A glutamate, negatively charged and able to accept hydrogen bonds, sits in a loop between strands of the target, the epsilon subunit of F0F1 ATP synthase from the Parcubacteria group. The binder is a nanobody. Every structure and outcome described here is a computational prediction, not a measurement.

Target sequence: MNLLQLTVSRVDAPVFDGEVVSVHVPGVAGDMEIMANHEALISPLKAGVIRVDLENGETNRYDIESGTLEISNNHATILI

Starting nanobody: QVQLAESGGGLVQPGGSLRLSCSASGGWDSIDSIGWYRQAPGKQRELVASIGLGGSGDTNYADSVKGRFTISRDNVEKRVYLEMNNLKPEDTAVYYCNAALPGISYWGQGTQVTVSS

Predicted complex (target, then binder):
């Protein structure tokens, strides 16, 4: 199973950092689900919920008002 | 980046038919498959039907809809259709279009289907 490296940060504090199965984000153009090995991407995010699916089957949820998703080299960075 | 738009939902009597349409913009040629999912209140979103956009266009259906629903594609108009026949009250849900690409999938905003007498 290929895992995605995910970092979620606020301007003033880290929120999440680790390997995940997938992350669901509220993209401005529609909801997206990101998994490992996606090509590079930058996408603006709107208000909604980030859902992080972990390898152990647990999920984490973070409410956001806006943000930016960047994917590069199997690393997703979400700045909220 | 792919944007999806669903249409064709509505209110219909049991036994009736509807045709849902999913149009894709911004990346049709990159999409591996498009699927229809549905979500009733208080339930998890479930796959209804899917169709591959490359190659032979393989289809897959949930057992609950086999024989009643048909998924099809139009590569020229860049649309995927779900023809729903013999609709039942348990088919009532918001239906979502999903486009799957390598490492990412995109969702539409959903269209309501209500089957009620």
């Amino acid at each position: 199973m290929n895992l995605l490296q995910l970092t979620v940060s606020r301007v003033d504090a880290p929120v999440f950092d680790g390997e995940v199965v997938s992350v669901h984000v509220p993209g401005v153009a529609g909801d997206m689900e990101i998994m490992a090995n996606h090509e590079a991407l930058i996408s603006p995010l709107k208000a909604g919920v980030i859902r992080v699916d972990l390898e152990n089957g647990e999920t984490n949820r973070y409410d956001i008002e806006s943000g930016t998703l960047e994917i590069s080299n199997n690393h997703a960075t979400i700045l909220i | 980046q792919v944007q999806l738009a669903e249409s064709g939902g509505g209110l219909v009597q049991p036994g009736g038919s509807l045709r849902l349409s999913c149009s894709a913009s911004g990346g049709w040629d990159s999409i591996d498959s498009i699927g229809w999912y549905r979500q009733a209140p208080g339930k998890q979103r479930e796959l209804v039907a899917s169709i591959g956009l490359g190659g032979s266009g393989d289809t897959n259906y949930a057992d609950s809809v086999k024989g009643r629903f048909t998924i099809s594609r139009d590569n020229v108009e860049k649309r995927v259709y779900l023809e729903m026949n013999n609709l039942k009250p348990e088919d009532t849900a918001v239906y979502y279009c999903n486009a799957a690409l390598p490492g990412i999938s995109y969702w539409g905003q959903g269209t309501q289907v209500t089957v009620s007498s």

Numbering runs sequentially along each chain, not by an antibody scheme. The nanobody's CDR3 initially lies along a target strand, with binder residues Gly103, Ser105 and Trp107 making backbone hydrogen bonds to target Met35, Glu33 and Asp31, respectively. Binder Ile104 rests against target Met32, Ile34 and His38, and binder Tyr106 against Met32. Each trial mutates the parent sequence, the best nanobody so far.

Q: Rate the predicted effect of G103H+Y106F: helps, hurts, or neutral?

A: Neutral. In CDR3, His103 keeps the backbone bond to target Met35, adds a hydrogen bond to the Ala36 backbone and leans on Asn37 and His38. Phe106 covers target Met32 as tyrosine does. The added contacts bring no clear gain, and the parent sequence stays.

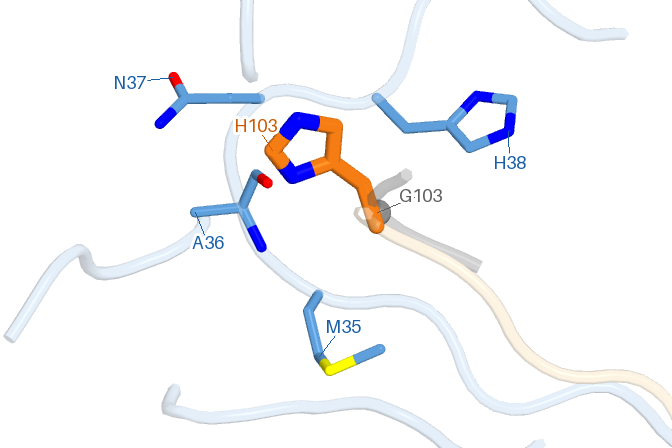
G103H near target Met35, Ala36, Asn37 and His38, with the old side chain gray, the new one orange and target residues blue. Only one of the repeated predictions is pictured each time, with dashes for its possible hydrogen bonds; the description keeps to bonds found in a majority of the models.

Q: Does G52N+L101T reduce predicted binding to the target?

A: No, it holds about level. CDR2 position 52 has no lasting target contact either way. In CDR3, Thr101 hydrogen-bonds to target Glu39, which leucine's side chain cannot do, and binder Pro102 gains a backbone bond there. Binder Gln1 and Ile104 pick up target Leu41, while Ile104 loses Met32. Neither mutation is kept from this trial.

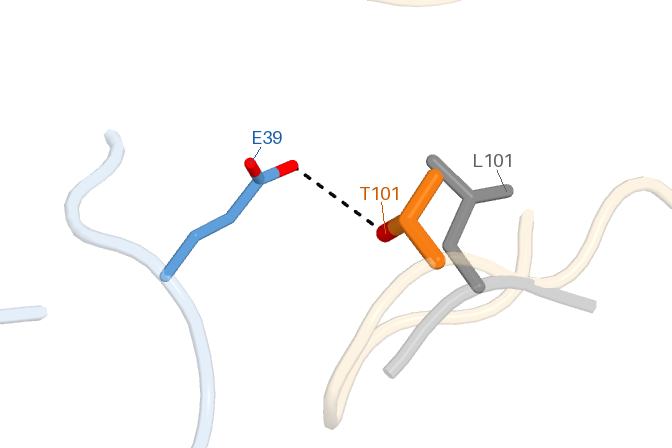
L101T beside target Glu39.

Q: Could you tell me whether S30R+L101T+S105N is likely to hurt the interaction?

A: No, it should help, and this becomes the parent sequence. CDR1 position 30, previously without a steady contact, now forms a salt bridge to target Glu39, which Thr101 only grazes. Asn105 keeps the backbone bond to target Glu33 and adds a side-chain hydrogen bond. Binder Ile104 trades target Met32 for Leu41 and Ile71, and binder Gln1 also reaches Leu41. Engaging both glutamates plausibly helps, though no mutation is isolated.

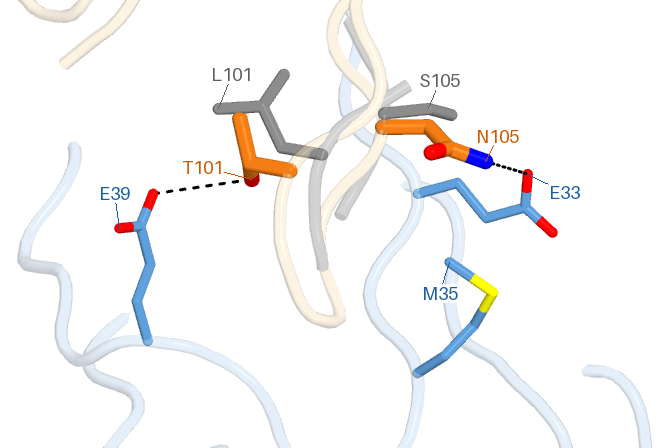
S105N and L101T with target Glu33, Met35 and Glu39.

Q: In the predictions, does P102G+G103L help, hurt, or stay neutral?

A: It hurts badly, and is discarded. In the parent sequence, Pro102 brushes target Asn37, His38 and Glu39, and Gly103 bonds to Met35. The variant has no reliable placement. Losing proline's rigidity while adding a branched neighbor may unsettle CDR3.

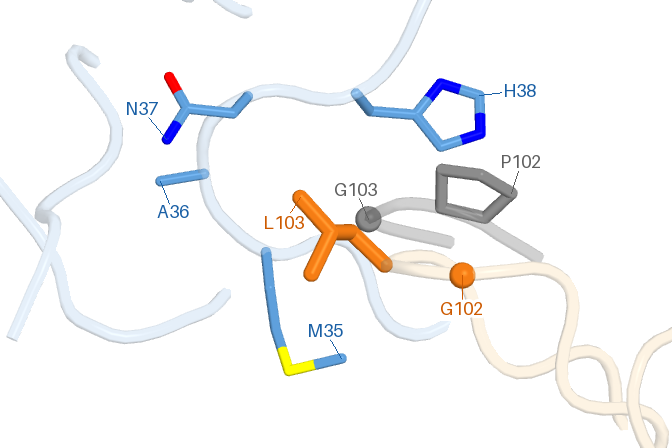
G103L and P102G near target Met35, Ala36, Asn37 and His38.

Q: Does G103T+N105Q+Y106H reduce expected binding?

A: Yes, sharply, and the parent sequence stands. These positions normally hold target Met35, Glu33 and Met32, but the variant's position is now uncertain. Threonine branches close to the backbone, and histidine offers methionine a smaller, more polar ring; either might disturb the strand pairing.

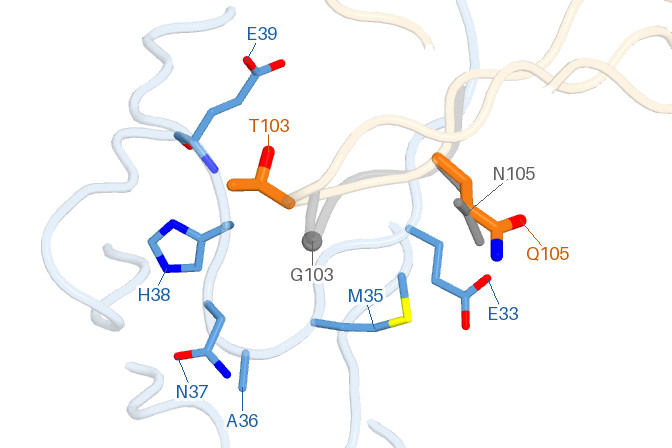
G103T and N105Q, overlaid on the parent's pose, near target Glu33, Met35 and His38.

Q: Would you expect G52N+L53M+P102R to hurt the interaction?

A: No, it should strengthen it, and all three mutations are carried forward. Where proline only brushes the target loop, Arg102 hydrogen-bonds to the backbone of Asn37 and His38, lies against Glu39 and pairs with its backbone. Binder Ile104 shifts from target His38 to Glu39. The CDR2 positions make no steady contact before or after, so arginine, long and rich in hydrogen-bond donors, is the likeliest contributor.

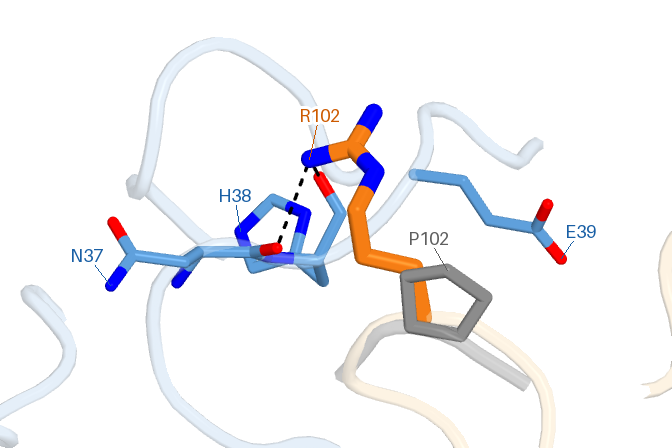
P102R with target Asn37, His38 and Glu39.

Q: Rate R30H+R102D+N105Y for predicted binding: helps, hurts, or neutral?

A: Hurts, by a wide margin, so it is dropped. His30 loses the salt bridge and scarcely reaches target Glu39. Asp102 keeps only the backbone bond to Glu39 and brings negative charge near it. Tyr105 keeps the backbone bond to target Glu33 but loses the side-chain one. Backbone pairing alone appears insufficient.

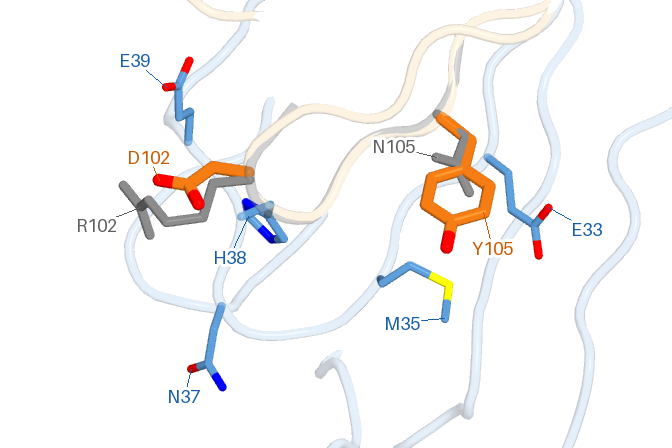
R102D and N105Y near target Glu33, Asn37, His38 and Glu39.

Q: Does R30Y+R102I+Y106G weaken modelled binding?

A: Yes, greatly, and it is set aside. No dependable bound arrangement emerges. The mutations remove both arginines around target Glu39 and the ring covering target Met32, so lost charge and lost nonpolar contact may both matter.

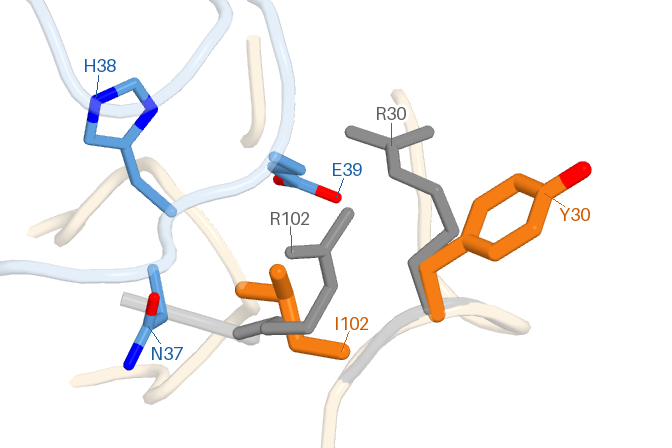
R102I and R30Y, overlaid on the parent's pose, near target Asn37, His38 and Glu39.

Q: Could you say whether I34M+A100K is likely to hurt the interaction?

A: No, it should actually help, and both mutations join the parent sequence. Neither binder position 34 in CDR1 nor position 100 in CDR3 steadily touches the target, before or after. The contacts do not explain this gain.

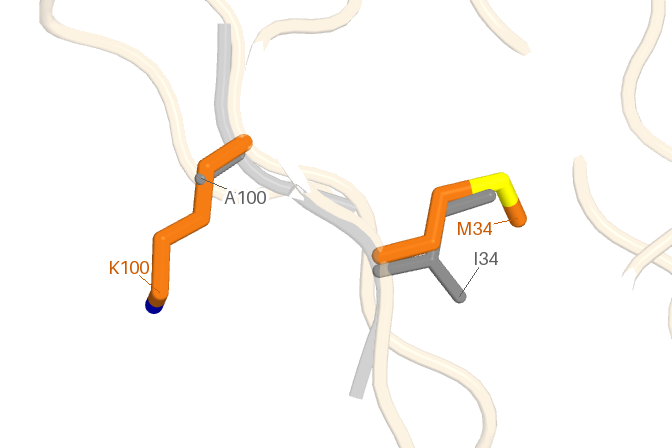
I34M and A100K, with no target residue close enough to draw.

Q: How does G103S+N105Q+Y106F rate in the predictions: helpful, harmful, or neutral?

A: Very harmful, and it is not kept. The parent's contacts with target Met35, Glu33 and Met32 give way to an uncertain placement. Phe106 is tolerated alongside His103 in the starting design, so suspicion falls more on Ser103, Gln105 or the combination.

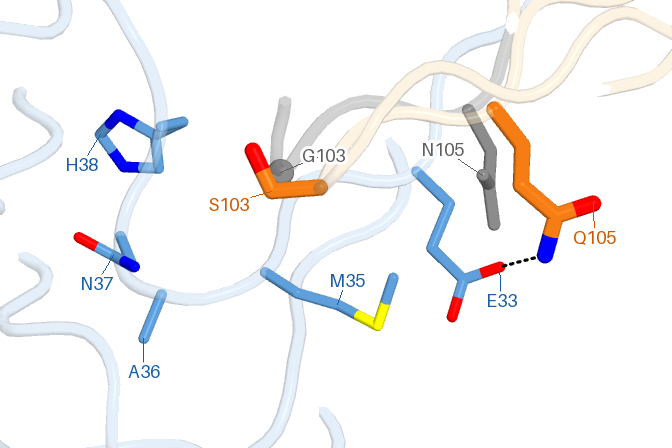
G103S and N105Q near target Glu33, Met35 and His38.

Q: Does R102H+G103L+N105L reduce predicted binding?

A: Yes, severely, leaving the parent sequence in place. The variant cannot be placed with confidence. Histidine lacks arginine's reach toward the target loop, and Leu105 has no side-chain donor for target Glu33. Leu103, at the position paired with target Met35, again accompanies a large loss, but never alone.

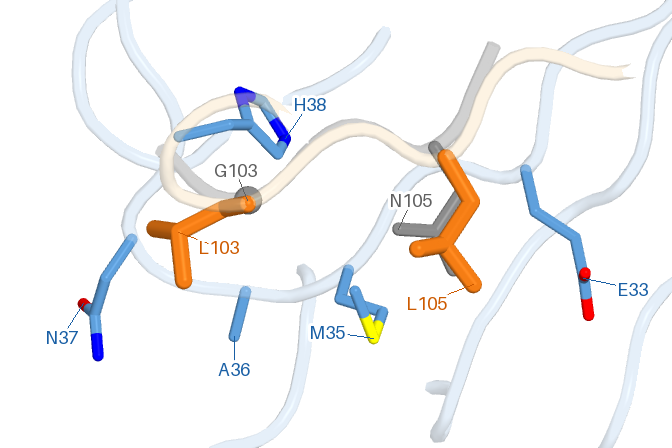
G103L and N105L near target Glu33, Met35 and His38.

Q: Is I104H+N105M+Y106R likely to hurt the interaction?

A: Yes, it likely hurts a great deal, and is rejected. The parent's Ile104 nestles among target Ile34, Glu39, Leu41 and Ile71, while Tyr106 covers Met32. The variant finds no convincing fit, perhaps because polar side chains now face mostly nonpolar surfaces and methionine cannot replace asparagine's bond to target Glu33.

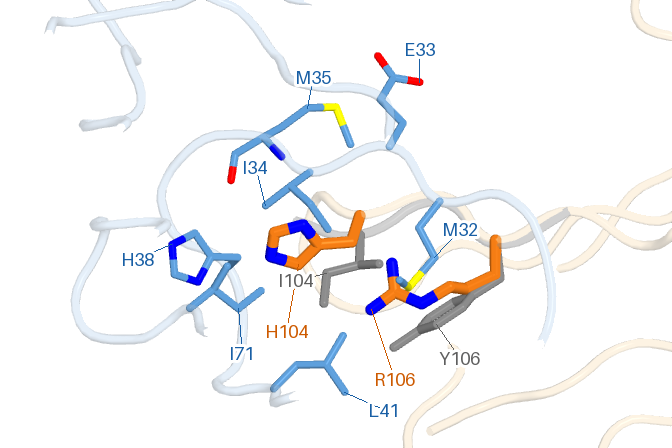
I104H and Y106R, overlaid on the parent's pose, near target Met32, Ile34, Leu41 and Ile71.

Q: Rate the computed effect of R30K+R102K+G103R: helps, hurts, or neutral?

A: Hurts heavily, and nothing is carried forward. The binding geometry becomes uncertain although positions 30 and 102 stay positive. Lysine may not reproduce the arginines' bonds to the target's Asn37–Glu39 stretch, or Arg103 may disrupt pairing with target Met35. More positive charge is apparently not enough.

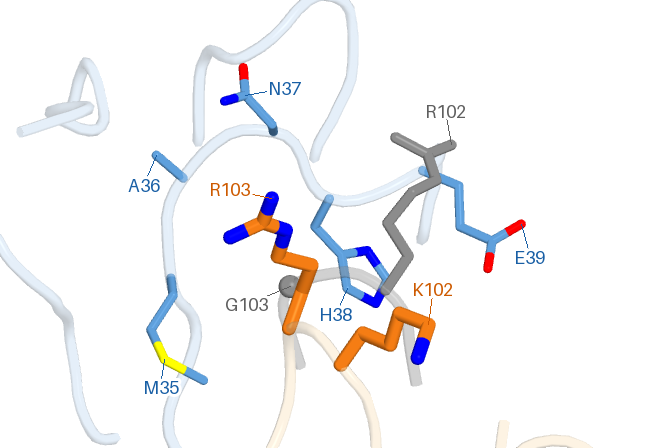
G103R and R102K near target Met35, Asn37, His38 and Glu39.

Q: Does R102T+N105Q lower expected binding?

A: Yes, it does, and the parent sequence remains. Thr102 touches target His38 and keeps the backbone bond to Glu39, but loses arginine's bonds to the Asn37 and His38 backbone. Gln105 preserves both kinds of bond to target Glu33, which points to the shorter side chain at 102 as the likelier cost.

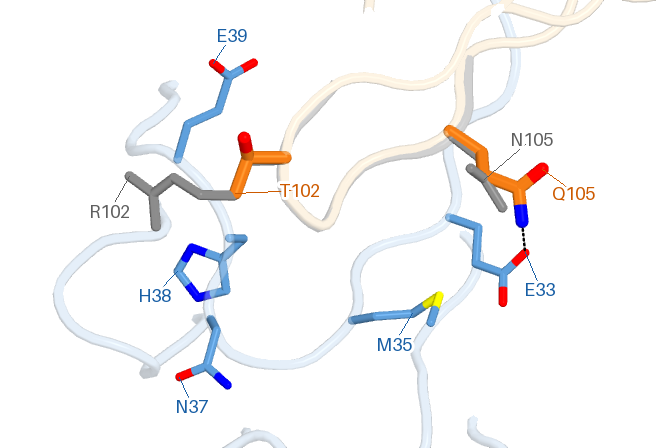
R102T and N105Q with target Glu33, Asn37, His38 and Glu39.

Q: Could you tell me whether R102K+I104V is likely to hurt the interaction?

A: Yes, it likely does, so it is not adopted. Lys102 retains the backbone bond to target Glu39 but merely rests against Asn37 and His38. The shorter Val104 keeps target Ile34, Glu39 and Leu41 yet misses Ile71, and binder Gln1 loses Leu41. Both conservative swaps give up contacts, and either could be responsible.

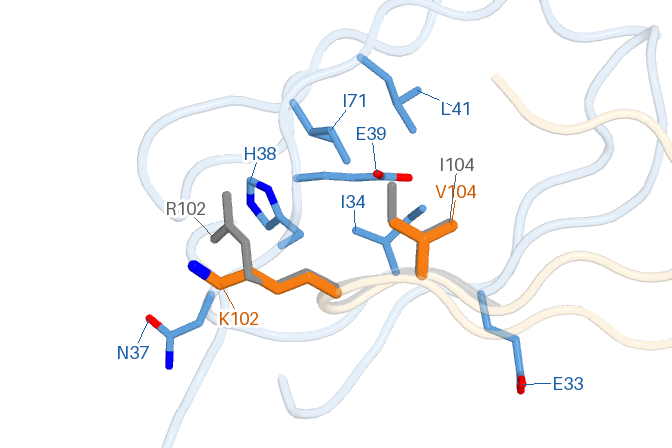
I104V and R102K with target Ile34, His38, Glu39, Leu41 and Ile71.

Q: Is R102S+N105S+Y106N predicted to help, hurt, or be neutral?

A: To hurt substantially, and it is discarded. No trustworthy pose results. Smaller side chains probably sacrifice the reach to the target loop, the side-chain bond to target Glu33 and the cover over target Met32 all at once.

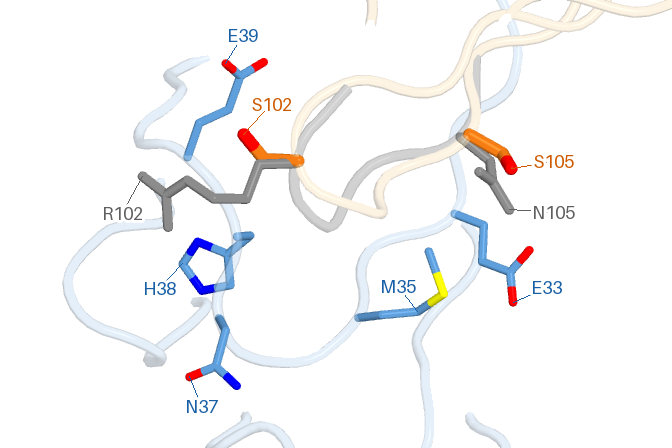
R102S and N105S, overlaid on the parent's pose, near target Glu33, Asn37, His38 and Glu39.

Q: Does R102H+G103R+I104L reduce predicted binding?

A: Yes, markedly, and the parent sequence is unchanged. Where the variant sits is unclear. It gives up Arg102's bonds to the target loop, adds bulk and charge by target Met35, and reshapes the side chain facing target Ile34, Leu41 and Ile71. Leucine itself cannot be judged from this combination.

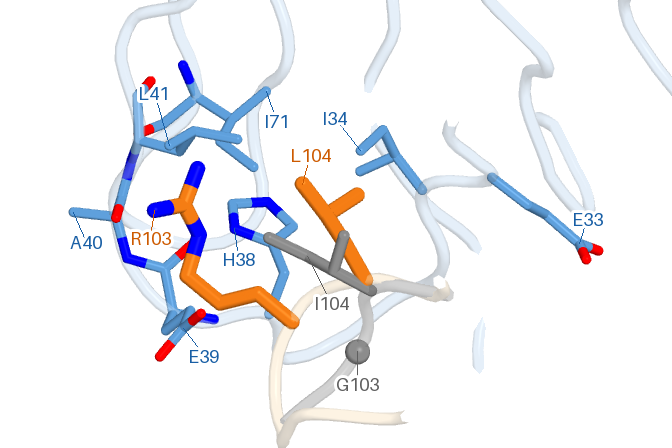
I104L and G103R, overlaid on the parent's pose, near target Ile34, His38, Leu41 and Ile71.

The best design overall carries S30R+I34M+G52N+L53M+A100K+L101T+P102R+S105N. It is predicted to bind far better than the starting nanobody, with moderate confidence in its modelled interface.

Final nanobody: QVQLAESGGGLVQPGGSLRLSCSASGGWDRIDSMGWYRQAPGKQRELVASINMGGSGDTNYADSVKGRFTISRDNVEKRVYLEMNNLKPEDTAVYYCNAKTRGINYWGQGTQVTVSS

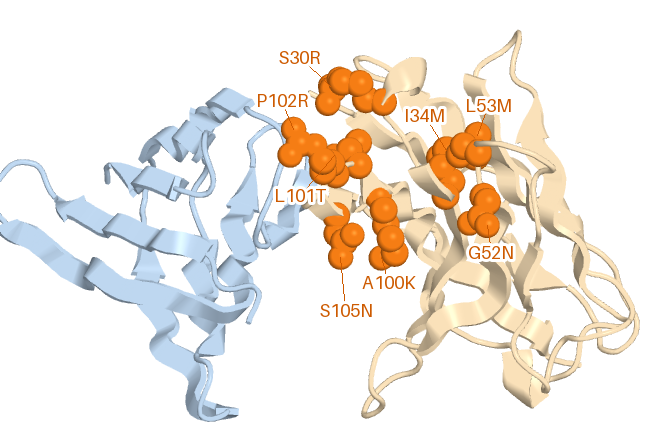
The final complex, with the target pale blue, the binder pale orange and side chains that differ from the start as orange spheres.

The predictions favor a binder that pairs its backbone with target Asp31, Glu33, Met35 and Glu39, then reinforces that pairing with side chains. Around the target's Glu39 loop, they favor Arg30 for a salt bridge, Thr101 for a hydrogen bond, and Arg102 for reaching the Asn37 and His38 backbone. Along the strand, they favor an amide such as Asn105 for target Glu33, nonpolar Ile104 for target Ile34, Leu41 and Ile71, and an aromatic ring at 106 over target Met32. Glycine is the safest choice at binder position 103, although histidine is tolerated in the starting design.

The predictions disfavor combinations that replace Arg102, even with lysine, bring negative charge near target Glu39, shorten Ile104 or make it polar, or strip the ring from 106. Because every trial changes several residues, these preferences for individual positions remain inferences.